A tyrosine at the very end of the target's chain marks one edge of this binding site, beside strands that carry both hydrophobic and charged side chains. The target is a SiaC family regulatory phosphoprotein domain-containing protein from Cytophagales, and the binder is a helical minibinder of 70 residues.

Target: MDELTCQDCNIQYAGQYEVVLIKGDLESPGCITRLKEVMVSISEHLKAQCTLRVYFALENSNKKIKHNVINFLEQLESVRSHKKSIRIFWLYPIGNNKVEHLGYFLQTSFSMTFAILPSY

Starting binder: SKEKRKEKAEKIYKILEKVFDEMIDKQLKSSKLSKEEKKEKKKKKKKEFKEYFKEAIEEDLEEQEEEEEQ

Co-folded model of the target and the binder:
């Protein structure tokens, strides 16, 4: 499992299971760099595989985090072809309405399938 | 097959398990519960979350297989 970690976030690519995990706080500059690095892995993954599941487990949501997530999802859509299935699992802490509502907003804004699930 | 989906779902869950442990710990850290109460609540949350999430992964895998058959 390839792990891309900085102080505020942890981004993991597990190609053998067709999973990307993005957790923590996507605000710091290091997290932006890691998102770009994982996108390279995703692009290579999709050349060989038909499916990818991307799990988001964010702790907070603000304007900068929203911007970074939107940029990442736009890049994800740009590398997805018709035959490739990318599914988004959006995990939000129960009681965190900002993270929950961001998930629903993104679901309406992008063509990928979202599973929006409460987390404890 | 159903057995294959369950096996894959278990492997995917194992990747995520550490994350879920950390999320539960953070949620309980701010509570006013005793050590024993936190331990019991974490155990209950992990069991419920594991069952819930594995079912969600299995359903996603089944949906994908149906799409590939088209």
């Amino acid at each position: 499992m390839d792990e891309l970690t900085c102080q505020d976030c942890n981004i993991q690519y597990a190609g053998q299971y067709e999973v990307v995990l993005i957790k923590g706080d996507l605000e710091s500059p290091g997290c932006i760099t890691r998102l770009k690095e994982v996108m390279v892995s995703i692009s290579e993954h999709l050349k060989a595989q038909c499916t990818l599941r991307v799990y988001f487990a964010l702790e907070n949501s603000n304007k900068k985090i929203k911007h970074n997530v939107i940029n990442f999802l736009e890049q994800l859509e740009s590398v997805r072809s018709h035959k490739k299935s990318i599914r988004i699992f959006w995990l939000y802490p129960i009681g965190n309405n900002k993270v929950e509502h961001l998930g629903y907003f993104l679901q309406t804004s992008f063509s990928m399938t979202f599973a929006i699930l409460p987390s404890y | 097959s159903k057995e294959k989906r369950k096996e894959k779902a278990e492997k995917i869950y194992k990747i995520l398990e550490k994350v879920f442990d950390e999320m539960i710990d953070k949620q309980l850290k701010s509570s006013k519960l005793s050590k024993e109460e936190k331990k019991e609540k974490k155990k209950k949350k992990k069991k419920e979350f594991k069952e819930y999430f594995k079912e969600a992964i299995e359903e996603d895998l089944e949906e994908q297989e149906e799409e590939e058959e088209q």

All structures and binding effects here come from computation rather than measurement. Each variant is built on the current lead, initially the starting binder, and compared with it. Residues belong to the binder unless marked as the target's.

## Variant 1

What do K26E in helix 1 and Q64N in helix 2 do?

Prediction: The modelled interaction gets weaker, so both swaps are dropped. Lys26 originally forms a salt bridge with target Glu59, and Gln64 hydrogen-bonds to target Thr51 and Arg53. Charge reversal and shorter reach could disrupt these links, but the variant cannot be placed reliably.

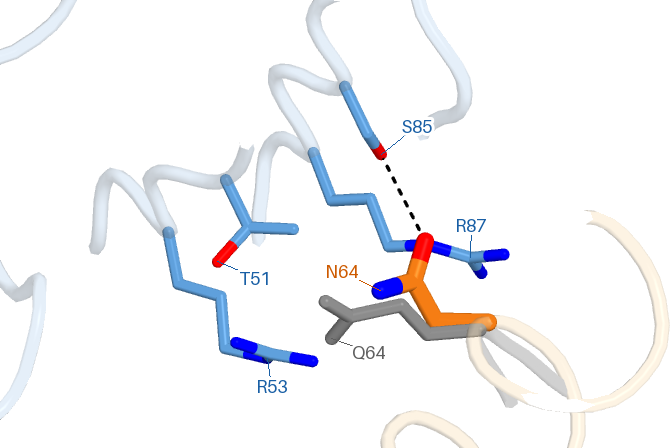
Q64N, old side chain gray and new orange, with target Thr51, Arg53 and Arg87 in blue. Here and below, any dashes link polar atoms that lie close in one sampled model; some don't hold up in repeat predictions, and the text doesn't count them.

## Variant 2

How do I12V and E63Q fare?

Prediction: The modelled interaction holds steady, and the lead stays. In helix 1, the smaller Val12 keeps target Tyr55 but loses target Val19. In helix 2, neutral Gln63 gives up a salt bridge to target Arg87. New Ile57 packing against target Tyr55 and Phe89 may compensate.

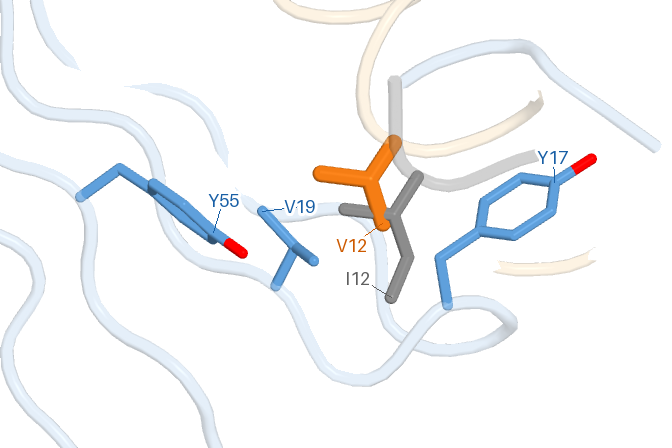
I12V beside target Tyr17, Val19 and Tyr55.

## Variant 3

Does K11Q in helix 1 matter?

Prediction: Modelled binding hardly changes, so Lys11 stays. Both side chains rest against target Tyr17, suggesting that this contact needs no positive charge.

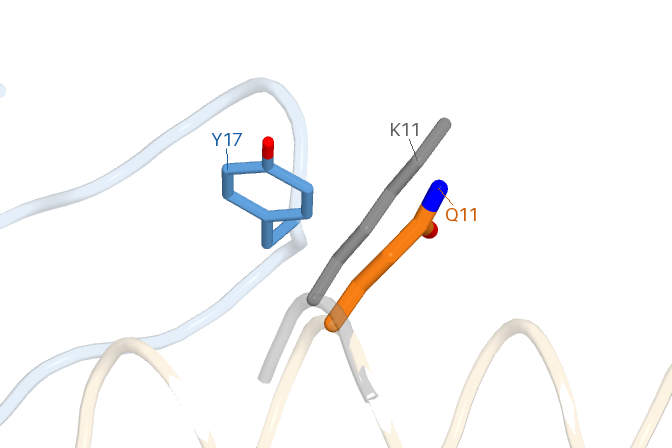
K11Q beside target Tyr17.

## Variant 4

What follows from E48D in helix 2?

Prediction: The modelled interaction is much the same, and Glu48 remains. Either acid only grazes target Tyr120. Elsewhere, Lys26 stops packing against target Glu59.

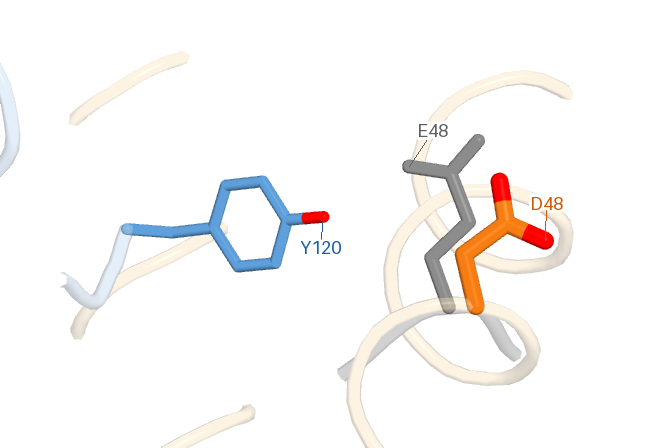
E48D near target Tyr120.

## Variant 5

What happens with F49N and Y52R in helix 2?

Prediction: The modelled interaction gets stronger, making this the current lead. Phe49 only brushes target Pro118, whereas Asn49 packs against target Tyr120 and hydrogen-bonds to its backbone. Arg52 gives up tyrosine's packing against target Leu117, while Glu48 gains packing and a hydrogen bond with target Tyr120. Polar partners seem to suit the chain's end, though neither swap is tested alone.

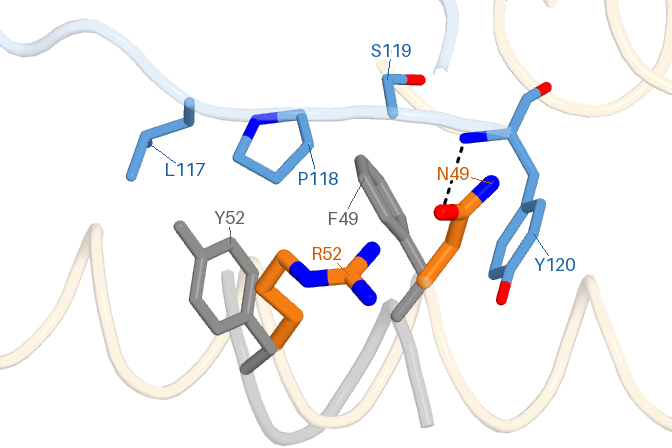
F49N and Y52R with target Leu117 through Tyr120.

## Variant 6

How does helix 1 take K11I and I24K?

Prediction: The modelled interaction is far weaker, and neither swap is kept. No dependable pose emerges to explain why. In the lead, Lys11 lies against target Tyr17 and Ile24 against target Tyr120, so branching at 11 or charge at 24 might disturb packing.

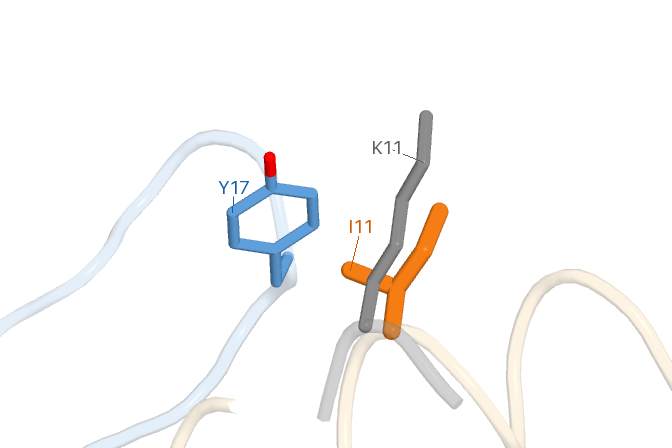
K11I with target Tyr17.

## Variant 7

What about Q27R in helix 1 and K45M in helix 2?

Prediction: Together they strengthen the modelled interaction and join the lead. Gln27 packs against target Tyr120, while the longer Arg27 hydrogen-bonds to the backbone of target Ile94. Met45 keeps lysine's contact with target Tyr120, offering the ring an uncharged partner. Either change could contribute.

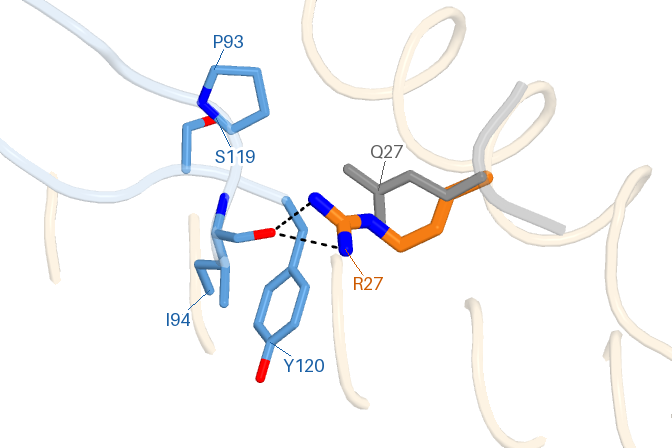
Q27R near target Ile94 and Tyr120.

## Variant 8

Does I15V in helix 1 make a difference?

Prediction: Modelled strength stays level, and Ile15 is retained. Here isoleucine only skims target Ala14, Tyr17 and Leu21. Valine settles against target Tyr17 and Leu16 gains target Leu21, without evident benefit.

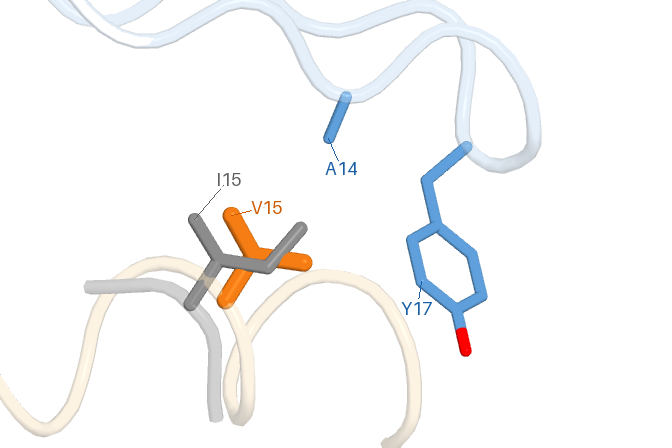
I15V beside target Ala14 and Tyr17.

## Variant 9

What does L16F in helix 1 do?

Prediction: A stronger modelled interaction makes this the current lead. Leu16 packs against target Tyr55, and Phe16 reaches target Leu21 too, probably covering this hydrophobic strand surface more fully. Nearby, Phe53 shifts from target Leu117 and Ser119 to target Tyr55, Arg52 gains target Leu117, and Met23 gains target Tyr120.

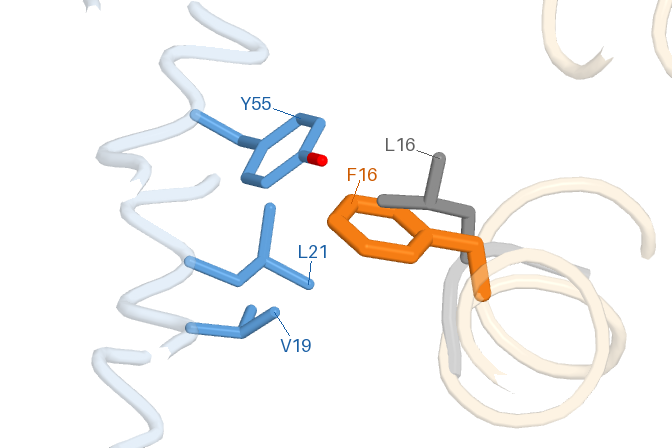
L16F with target Val19, Leu21 and Tyr55.

## Variant 10

How do R27K and R52Q compare with the lead?

Prediction: The modelled interaction weakens sharply, so both arginines stay. Lys27 preserves the backbone hydrogen bond to target Ile94 but loses target Tyr120. Gln52 loses packing against target Leu117 and Pro118, plus a hydrogen bond to the latter's backbone. Arginine's long reach and flat tip may matter at either position.

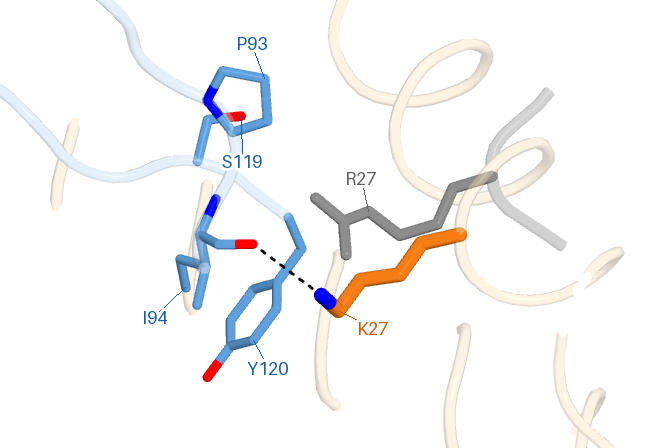
R27K near target Ile94 and Tyr120.

## Variant 11

What comes of E48V with R52K?

Prediction: The pair makes the modelled interaction much weaker and is discarded. Val48 still meets target Tyr120 but cannot make glutamate's hydrogen bond. Lys52 loses arginine's hold on target Leu117 and Pro118, suggesting that charge alone does not secure those contacts.

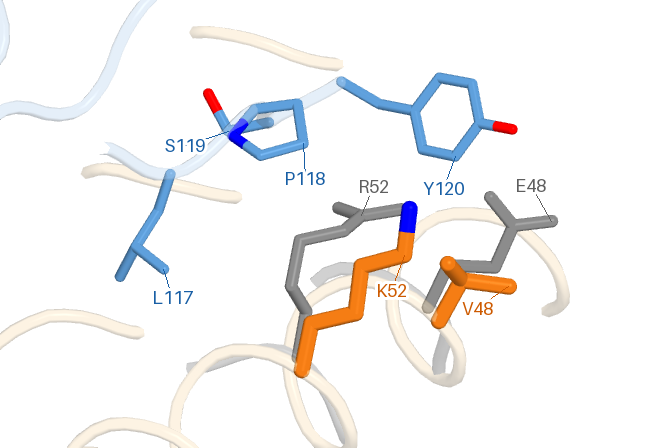
R52K and E48V with target Leu117 through Tyr120.

## Variant 12

Do S30K and E48D shift the balance?

Prediction: The modelled interaction is essentially unchanged, as is the lead. Position 30 in helix 1 makes no lasting target contact either way. The shorter Asp48 loses packing and hydrogen bonding with target Tyr120, so these appear dispensable here.

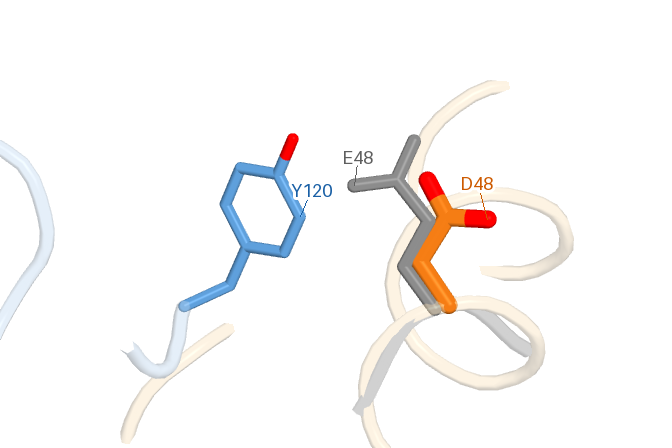
E48D beside target Tyr120.

## Variant 13

What do E62K, E63Q and Q64H do late in helix 2?

Prediction: The modelled interaction strengthens, and all three are carried forward. Position 62 has no stable target contact, and Gln63 loses the salt bridge to target Arg87. His64 keeps glutamine's hydrogen bond to target Arg53, loses the one to target Thr51, and packs against target Thr51, Ser85 and Arg87. The ring's broader contact may help, but its effect is not isolated.

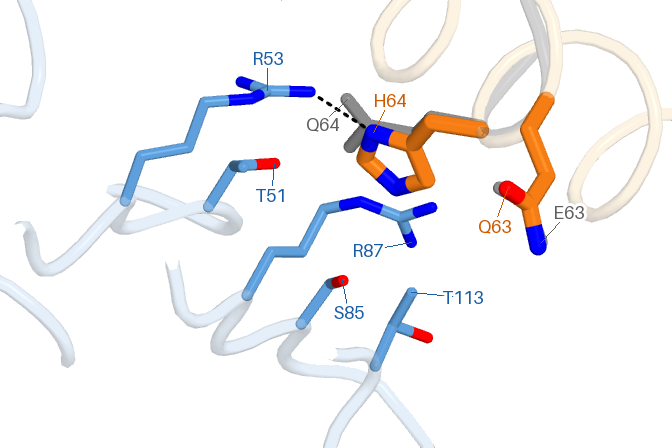
Q64H and E63Q with target Thr51, Arg53, Ser85 and Arg87.

## Variant 14

How does the trio F16Y, E22Q and L61Y fare?

Prediction: A far weaker modelled interaction rules it out. Tyr16 keeps phenylalanine's packing and adds a backbone hydrogen bond to target Leu21, while Tyr61 leans more closely on target Arg53. However, Gln22 loses a salt bridge to target Lys23, Lys8 loses one to target Glu18, and His64 loses its bond to target Arg53. These losses, or a hydroxyl buried in a hydrophobic patch, may outweigh the gains.

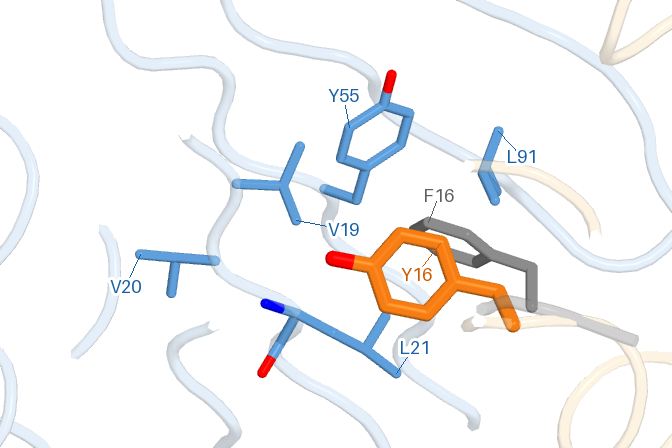
F16Y with target Val19, Leu21 and Tyr55.

## Variant 15

What if E48D accompanies N49F?

Prediction: The modelled interaction gets much weaker, and the lead stands. Both positions lose their packing and hydrogen bonds with target Tyr120, and Phe49 lies against target Ser119 instead. Since earlier leads tolerate E48D, losing asparagine's amide is the likelier cause.

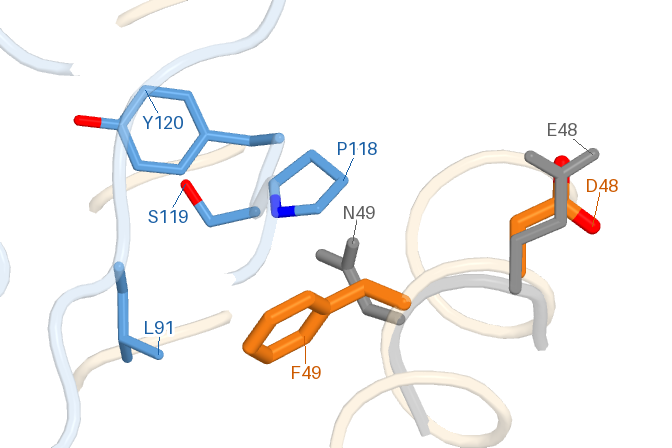
N49F and E48D near target Ser119 and Tyr120.

## Variant 16

What results from I15V plus I57T?

Prediction: Little changes in modelled strength, so neither is adopted. Val15 preserves contact with target Tyr17. In helix 2, Thr57 replaces a glancing contact with a hydrogen bond to target Tyr55, perhaps offset as Arg52 and His64 lose theirs to target Pro118 and Arg53.

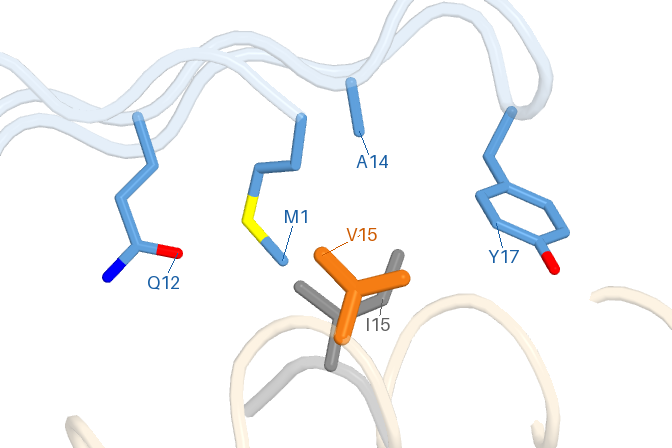
I15V near target Met1, Ala14 and Tyr17.

## Variant 17

And M23S plus I57T?

Prediction: The modelled interaction grows stronger, and both swaps enter the lead. In helix 1, Ser23 trades methionine's packing against target Tyr120 for a hydrogen bond to target Lys23, which loses its salt bridge with Glu22. Thr57 again bonds to target Tyr55, and Ile12, Phe16 and Ala56 gain packing. The previous variant hints that serine matters, alone or together with threonine.

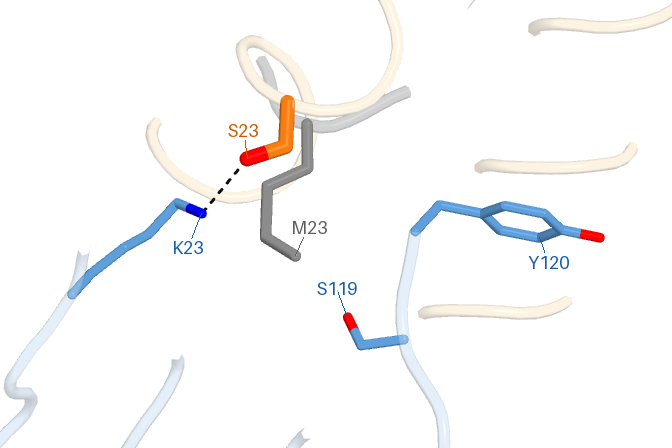
M23S with target Lys23 and Tyr120.

## Variant 18

How do K11Q and I15V behave together?

Prediction: The modelled interaction scarcely moves, and the lead is retained. Both positions still contact target Tyr17, although the smaller valine loses target Met1 and Ala14, apparently at little cost.

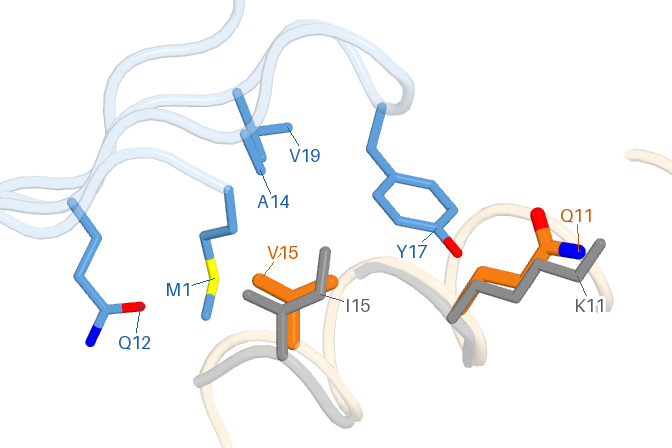
I15V and K11Q near target Met1, Ala14 and Tyr17.

## Variant 19

What is the effect of R27F with A56M?

Prediction: They greatly weaken the modelled interaction and are dropped. Phe27 loses arginine's backbone bond to target Ile94 and most contact with target Tyr120. In helix 2, Met56 adds target Ala115 to alanine's contacts with target Phe89 and Leu117. The lost bond or the added bulk could be responsible.

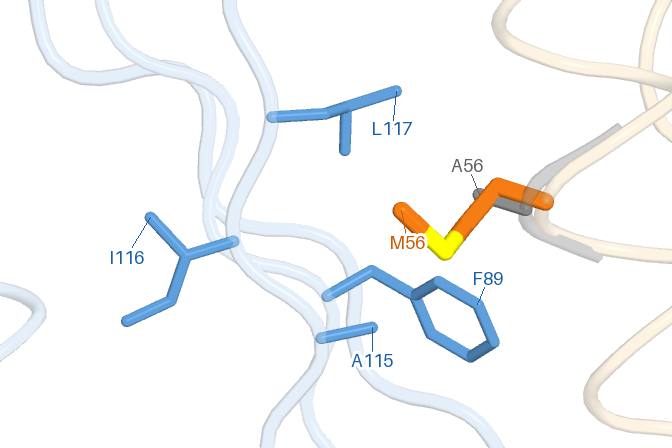
A56M with target Phe89, Ala115 and Leu117.

## The resulting design

Variant 17 is the best overall, with a far stronger modelled interaction than the starting binder. It carries L16F, M23S, Q27R, K45M, F49N, Y52R, I57T, E62K, E63Q and Q64H.

Final binder: SKEKRKEKAEKIYKIFEKVFDESIDKRLKSSKLSKEEKKEKKKKMKKENKERFKEATEEDLKQHEEEEEQ

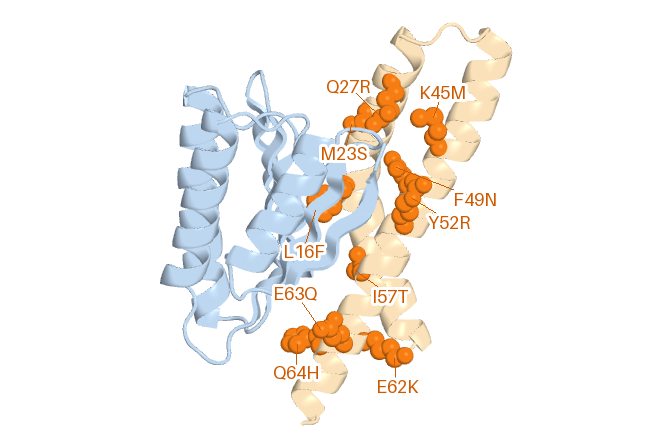
The final complex, with the target pale blue, the binder pale orange and changed side chains as orange spheres.

## What does this target want?

The predictions favor hydrophobic residues at 12, 15, 16, 19 and 20 in helix 1, notably Phe16 over target Val19, Leu21 and Tyr55. Around the target's terminal tyrosine and nearby backbone, they favor the hydrogen-bond donors Arg27, Asn49 and Arg52, alongside Met45. Small hydroxyl side chains at 23 and 57 suit target Lys23 and Tyr55. Farther along helix 2, His64 packs against target Thr51 and Arg87, while the acids Asp60 and Glu67, never varied, pair with that arginine.

Conservative swaps at 11, 12, 15 and 48 change predicted binding little. The predictions disfavor combinations that replace Arg27 or Arg52, restore Phe49, pair Ile11 with Lys24 or Glu26 with Asn64, or join Tyr16 with Gln22 and Tyr61. Of the favored swaps, only L16F is tested alone.